The target is a glycosyltransferase family 2 protein from Heyndrickxia coagulans.

Target sequence: MKVSVILPVYNVANYLDDCMESLARQTLPAYEIIAVDDGSKDGSRKVLKKWAARLPQLKVIRQKHSGAPGGPRNKGLALATGDYIHFLDPDDYIDHGFYGSSFACIRKHDPRYRRDE

Starting minibinder: MNPEKRKAYEEAKRVLDERGIDGEKNIKQIVKMYPRDAKEDLYFVQYVDNDGKLQTLIIRAKDGKLLH

Structure prediction before any mutation:
């Protein structure tokens, strides 16, 4: 129903546009996107700022580099307010219909979400 | 692929085979998602059915059991 995407970012400027585009083109949008910039020194911050202007559900959190991948993920998890957590790596992307087909399955087979709408 | 994800993938293939769908060709993504109000992690397995429509199986991560 509501998906919180947690996006750990460290020196991934070259991959972010494809990842963010896959989230922007979802037929059922993510509820929120929490990008945690773990002290990037490349153009990652600039790319995230560009996408934050386009995607109102994108929240960019900046922190001092932790040296461990779990740090930015835990930071994003603490801020997440959705029903489902999706940890998405910035060098990956998701199919345009992924959240849509997944929630259709939940609604069809879980009585808590079945409604005459 | 970690053993938990592999188990979910194999169960998805088995279920799709029972439905006449070749999982190796038609599974598009497997994503682990963490429900906030449930005690168990879930694999969401997106596939294309025989009508070309996007569908999802939901598999419990801890034991690979099909839930939906």
């Amino acid at each position: 129903m509501k998906v919180s995407v947690i996006l750990p970012v460290y020196n991934v400027a070259n991959y972010l546009d494809d990842c963010m585009e896959s989230l922007a083109r979802q037929t059922l949008p993510a509820y929120e996107i929490i990008a945690v910039d773990d002290g990037s020194k490349d153009g990652s911050r600039k790319v995230l700022k560009k996408w934050a202007a386009r995607l109102p559900q994108l929240k960019v959190i900046r922190q001092k580099h932790s040296g461990a991948p779990g740090g930015p993920r835990n930071k994003g998890l603490a801020l997440a307010t959705g029903d489902y957590i999706h940890f998405l790596d910035p060098d990956d992307y998701i199919d345009h219909g992924f959240y849509g087909s997944s929630f259709a399955c939940i609604r069809k087979h879980d009585p808590r979400y079945r409604r005459d709408e | 692929m970690n053993p938990e994800k592999r188990k979910a993938y194999e169960e998805a293939k088995r279920v799709l085979d029972e439905r006449g769908i070749d999982g190796e060709k038609n599974i598009k993504q497997i994503v682990k998602m963490y429900p906030r109000d449930a005690k168990e992690d879930l694999y969401f397995v997106q596939y294309v059915d025989n009508d070309g429509k996007l569908q999802t199986l939901i598999i419990r991560a801890k034991d690979g059991k099909l839930l939906h």

All structures and binding changes here are computational predictions, not laboratory observations.

If we introduce M33I into the binder's first strand, should we expect an improvement? No, expect no meaningful change. Methionine lies against the target's V3, Y84 and H86, and the shorter isoleucine gives up V3. A hydrophobic side chain touching the aromatic pair seems sufficient. The starting design remains the parent, the best design so far, on which each round builds.

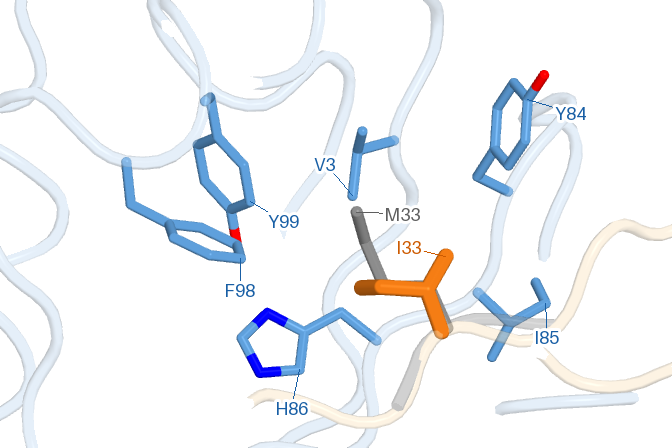
M33I near target V3, Y84 and H86, with the old side chain gray, the new one orange and target residues blue. The close-ups each come from a single predicted structure, whose polar contacts are dashed; some don't hold up in repeat predictions, and the text doesn't count them.

Does Q29L make the binder stick better? No, predicted binding is worse. This first-strand glutamine hydrogen-bonds to the backbone of target Y93 and D95. Leucine still touches target I94 and F98, but its side chain cannot form those bonds, which probably explains the decline.

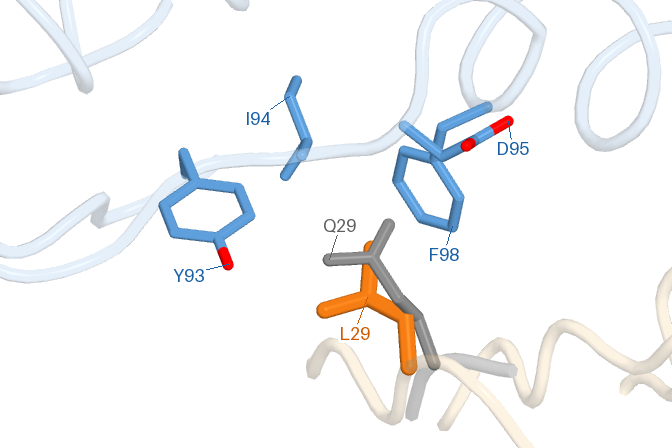
Q29L beside target Y93, I94, D95 and F98.

Do P35A, R36Y and F44I together make the binder stickier? No, less sticky in the model. Alanine keeps proline's contact with target Y84. In the following loop, tyrosine preserves the backbone pairing with target D83 but loses arginine's hydrogen bonds to the A80 and G82 backbone. On the second strand, isoleucine falls short of target Y84 and I106, which phenylalanine reaches. This round alone cannot divide the blame.

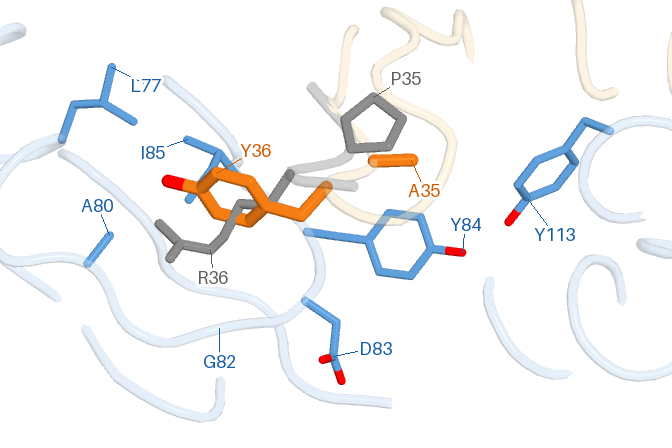
R36Y and P35A with target A80, G82, D83 and Y84.

Does combining M33Q, F44L and T56N favor or disfavor binding? The prediction strongly disfavors it. No reliable bound structure emerges, so the new contacts are unknown. In the parent, M33 and F44 cover a largely hydrophobic target patch, while T56 hydrogen-bonds to target S101 and S102. Disturbing all three binder strands at once may be too much.

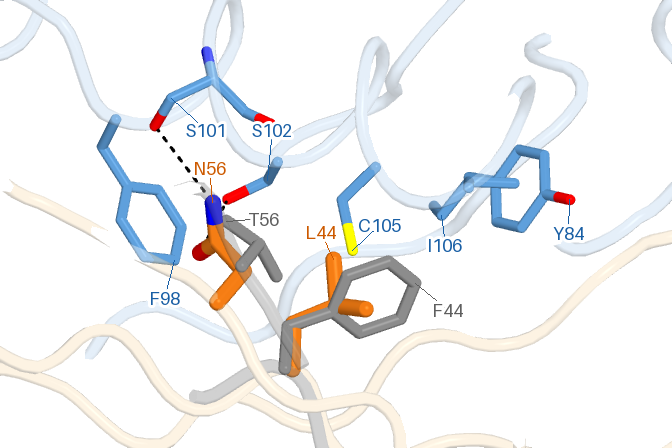
T56N and F44L with target Y84, F98, S101 and S102.

Is Q46N, on the second strand, a gain or a loss? Seemingly neither, as computed. The shorter asparagine keeps contact with target F98 but loses glutamine's hydrogen bonds to D95, S101 and the G97 backbone. Those bonds may be worth little overall, perhaps because water can satisfy the same groups.

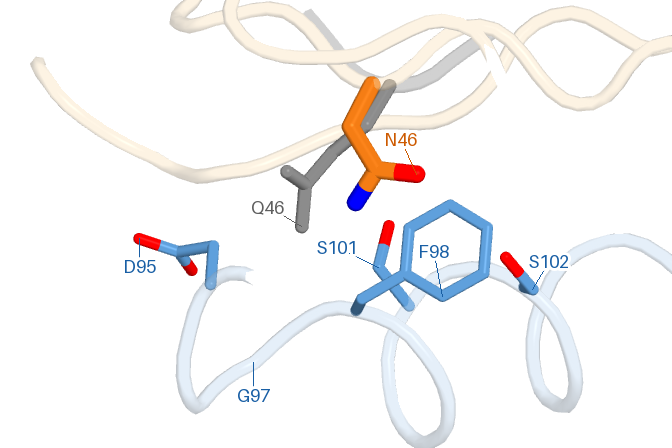
Q46N beside target D95, G97, F98 and S101.

Should we expect M33S with Q55E to improve the binder? No, expect a steep decline. The model cannot place this variant with confidence. Serine removes most of the side chain that meets target V3, Y84 and H86, a plausible cause, though glutamate also adds a charge where binder Q55 only grazes target S101.

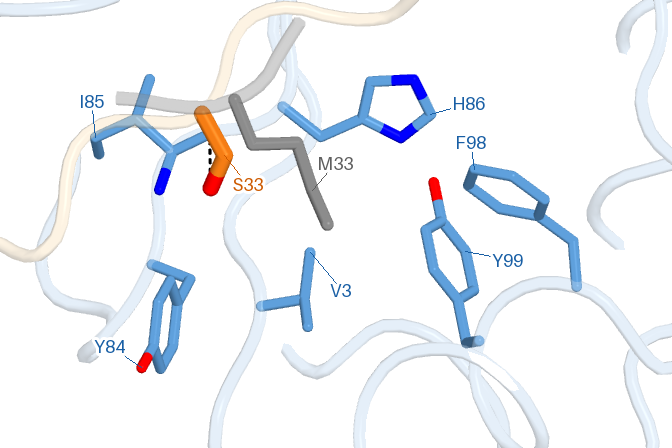
M33S near target V3, Y84 and H86.

Would R36N with L54Y give a better grip? No, modelled binding weakens. Asparagine keeps the bonds to the target backbone at G82 and D83 but lacks arginine's reach to A80 and T81. Binder position 54 hardly meets the target as either leucine or tyrosine. The loop replacement is a reasonable suspect, though it is not tested alone.

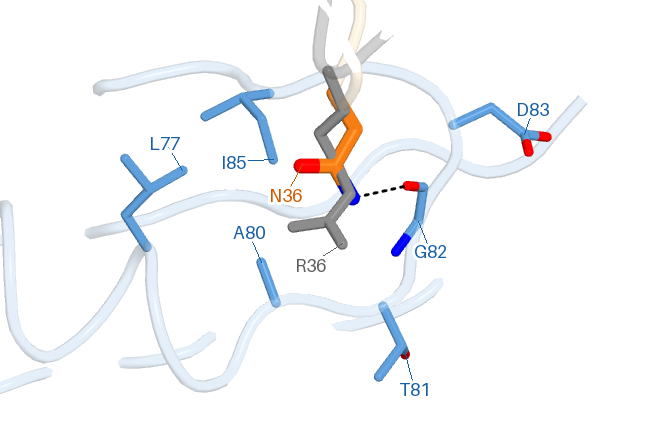
R36N with target A80, T81, G82 and D83.

Is the binder stickier with K32R, T56R and I58L? No, it is predicted to be less sticky. Binder position 32 stays marginal, and L58 adds target H109 to the existing C105 contact. R56 forms a salt bridge with target D95, but threonine's bonds to the S101 and S102 backbone disappear, as does binder Q29's bond to D95. A new charge pair apparently need not repay what is lost around it.

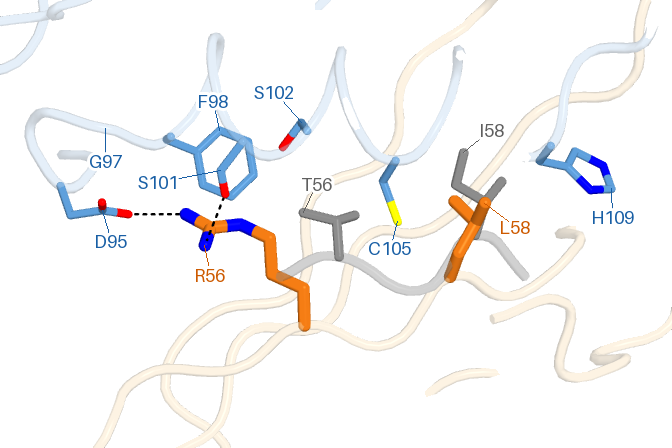
T56R and I58L with target D95, S101, C105 and H109.

Does F44V alone favor or disfavor binding? It disfavors predicted binding. Phenylalanine spans target Y84, F98, S102 and I106, whereas valine reaches only F98 and S102. Binder Q29 and T56 also lose hydrogen bonds. The large ring seems valuable for bridging the target's strand and helix.

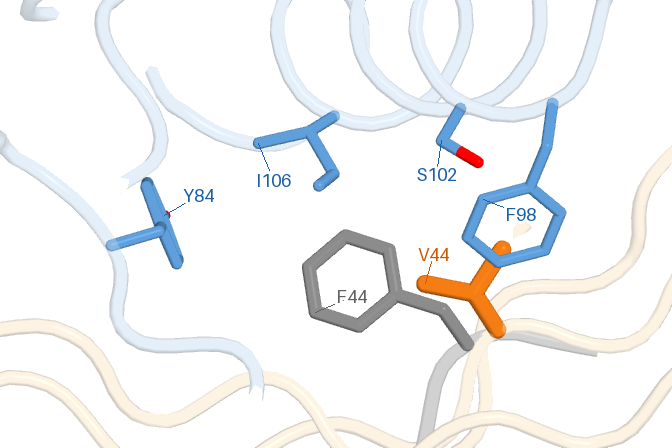
F44V among target Y84, F98, S102 and I106.

Would you call K32Y a gain or a loss? Seemingly a large loss, by the model's estimate. This first-strand lysine only brushes target I85 and H86, and the tyrosine variant has no dependable bound arrangement. The contacts do not explain the result.

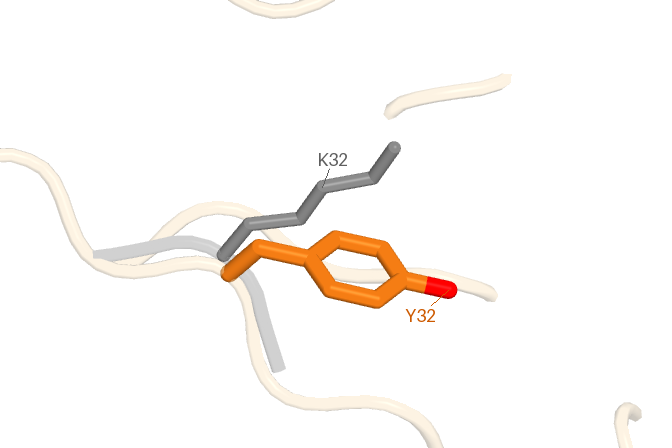
K32Y, with no target residue close enough to draw.

If we introduce K39G and D51S, should the binder improve? No, expect little change. Neither position, in the second strand and a loop respectively, touches the target steadily before or after. That probably explains the tolerance, despite some shifting of contacts at binder M33 and Y34.

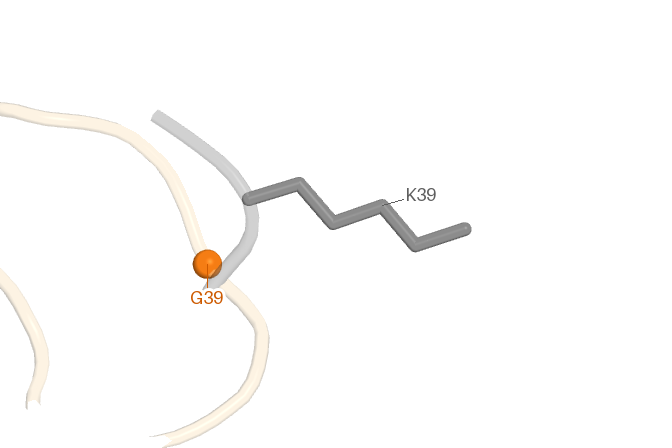
K39G, with no target residue within drawing distance.

Do Y34F and Q46F help the binder stick? No, predicted binding stays roughly where it was. Binder F34 retains the backbone pairing with target I85 and the contact with F87, and adds L77. Binder F46 exchanges glutamine's hydrogen bonds for packing along target D95, G97, F98 and S101, again suggesting that those bonds are dispensable.

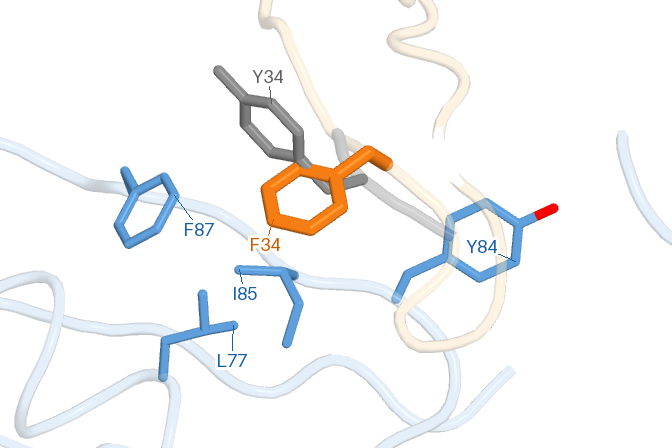
Y34F beside target L77, I85 and F87.

Does P35A by itself make the binder stickier? Yes, far stickier in the prediction, and this variant becomes the parent. Both residues rest against target Y84, so the contacts offer little explanation. Proline constrains the backbone, and alanine may let the strand settle better between its pairings with target I85 and D83. The earlier combination with R36Y and F44I evidently masks this benefit.

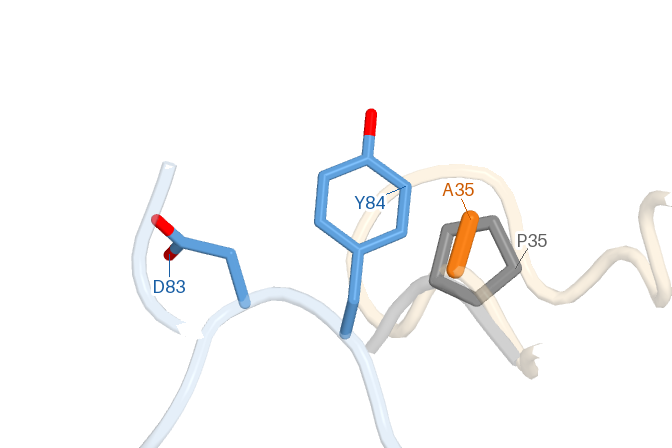
P35A next to target D83 and Y84.

Does adding V31H, R36V and T56I favor or disfavor binding? It favors computed binding, and all three are carried forward. Histidine keeps valine's contacts with target H86 and F98 and adds a hydrogen bond to H86. Binder V36 gives up arginine's side-chain hydrogen bonds but preserves the backbone pairing with target D83. Binder I56 trades threonine's hydrogen bonds for broader packing on the target helix, at F98, S101, S102 and C105. The gain belongs to the set, since none is tested separately.

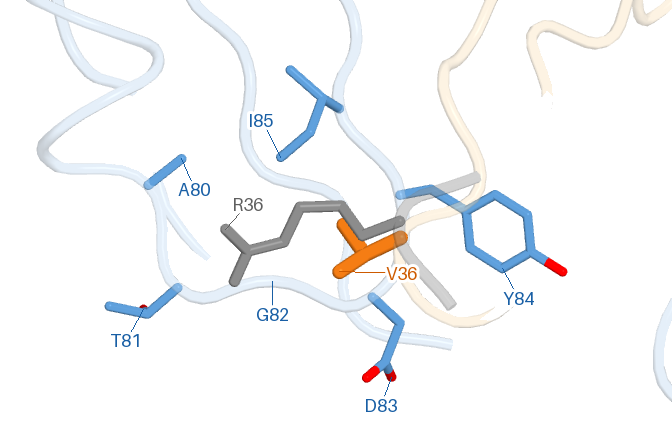
R36V with target A80, G82, D83 and I85.

Are K32L, A35M and F44L together a gain or a loss? Seemingly a heavy loss in predicted binding. Binder L32 gains a backbone pairing with target F87, and M35 still touches target Y84. However, L44 loses the ring's contacts with target Y84 and S102, and binder Q29 loses its packing against target I94 and F98 and its bond to D95. These losses may outweigh the new pairing.

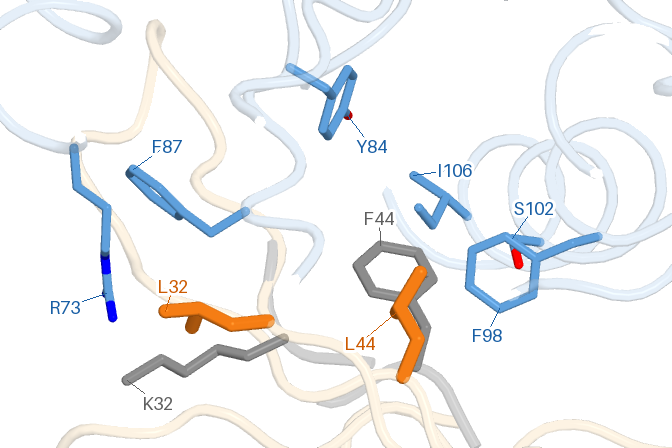
F44L and K32L with target Y84, F87, F98 and I106.

Should we expect D37H to improve on the parent? No, expect much the same binding. Either loop residue merely skims target D83, and no other contacts change, so removing the negative charge appears to matter little.

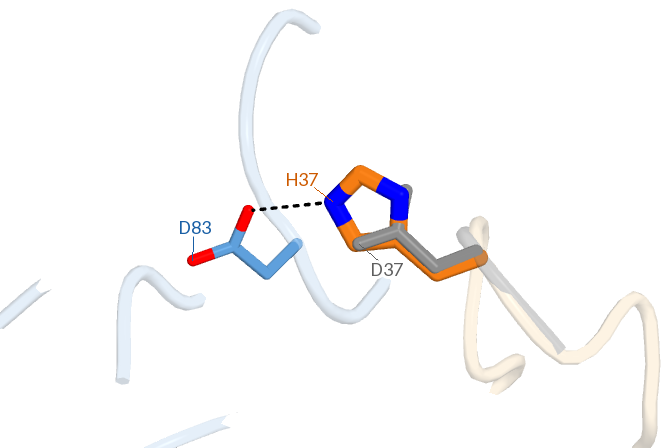
D37H near target D83.

Do Q46L and H68F make the binder hold on better? Yes, predicted binding improves, and both join the parent. Leucine drops glutamine's hydrogen bond to target D95 while still lying against D95 and F98. At the binder's end, phenylalanine meets target H109 as histidine does. Burying more hydrophobic surface against the same partners may help, though either replacement could be responsible.

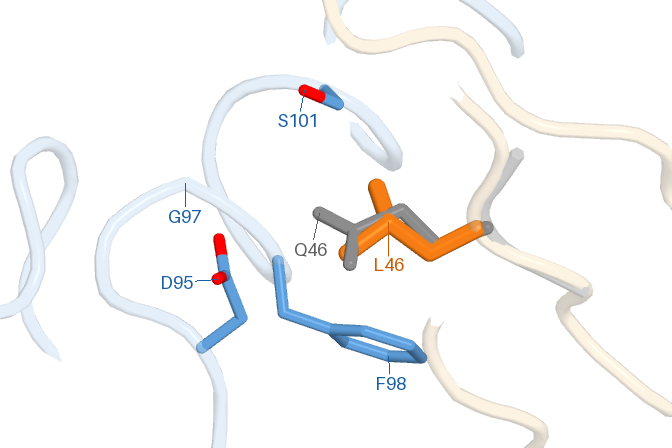
Q46L beside target D95, G97, F98 and S101.

Does M33L make this parent stickier? No, about equally sticky in the model. Leucine keeps methionine's contact with target H86 and exchanges V3 for I85. As with isoleucine, a similarly sized hydrophobic residue seems adequate, and the parent keeps M33.

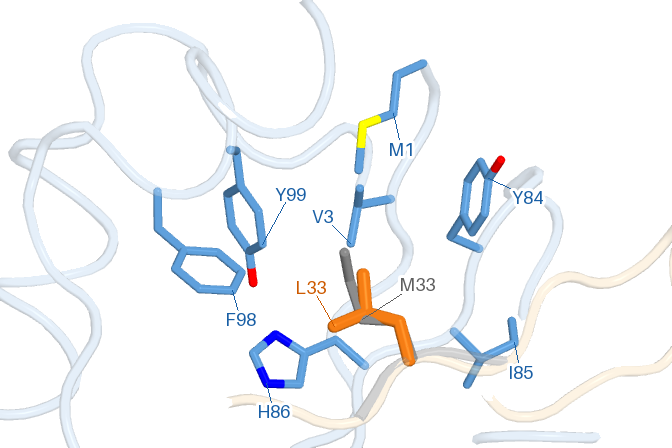
M33L near target V3, I85 and H86.

The best design overall carries V31H, P35A, R36V, Q46L, T56I and H68F. It has a confidently modelled interface and is predicted to bind far better than the start.

Final sequence: MNPEKRKAYEEAKRVLDERGIDGEKNIKQIHKMYAVDAKEDLYFVLYVDNDGKLQILIIRAKDGKLLF

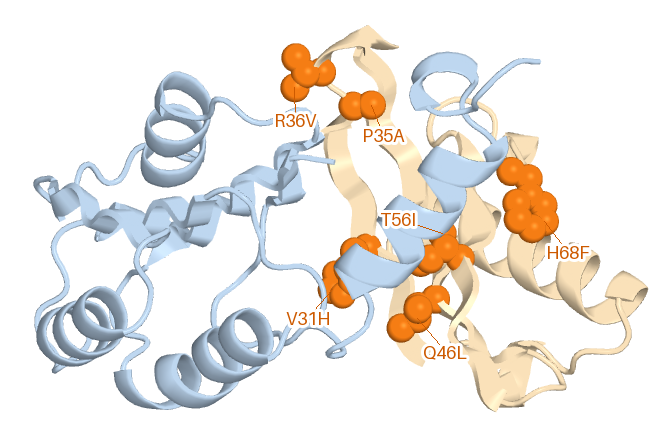
The final complex, with the target pale blue, the binder pale orange and side chains that differ from the start as orange spheres.

What, then, does this target want? The predictions favor a binder whose backbone at positions 34 and 36 pairs with target I85 and D83, with alanine rather than proline between them, the one improvement traced to a single replacement. They also favor glutamine at binder position 29 to bond with the target's Y93 and D95 backbone, a medium-sized hydrophobic residue at 33 against target H86, and phenylalanine at 44 to bridge target Y84 and the helix.

With support only from combined replacements, they favor histidine at binder position 31, valine at 36, and hydrophobic residues at 46, 56 and 68 along the target helix from F98 to H109. They argue against leucine at binder position 29, tyrosine at 32 and smaller side chains at 44. Less certainly, they also discourage polar residues at 33, tyrosine or asparagine at 36, and arginine or asparagine at 56.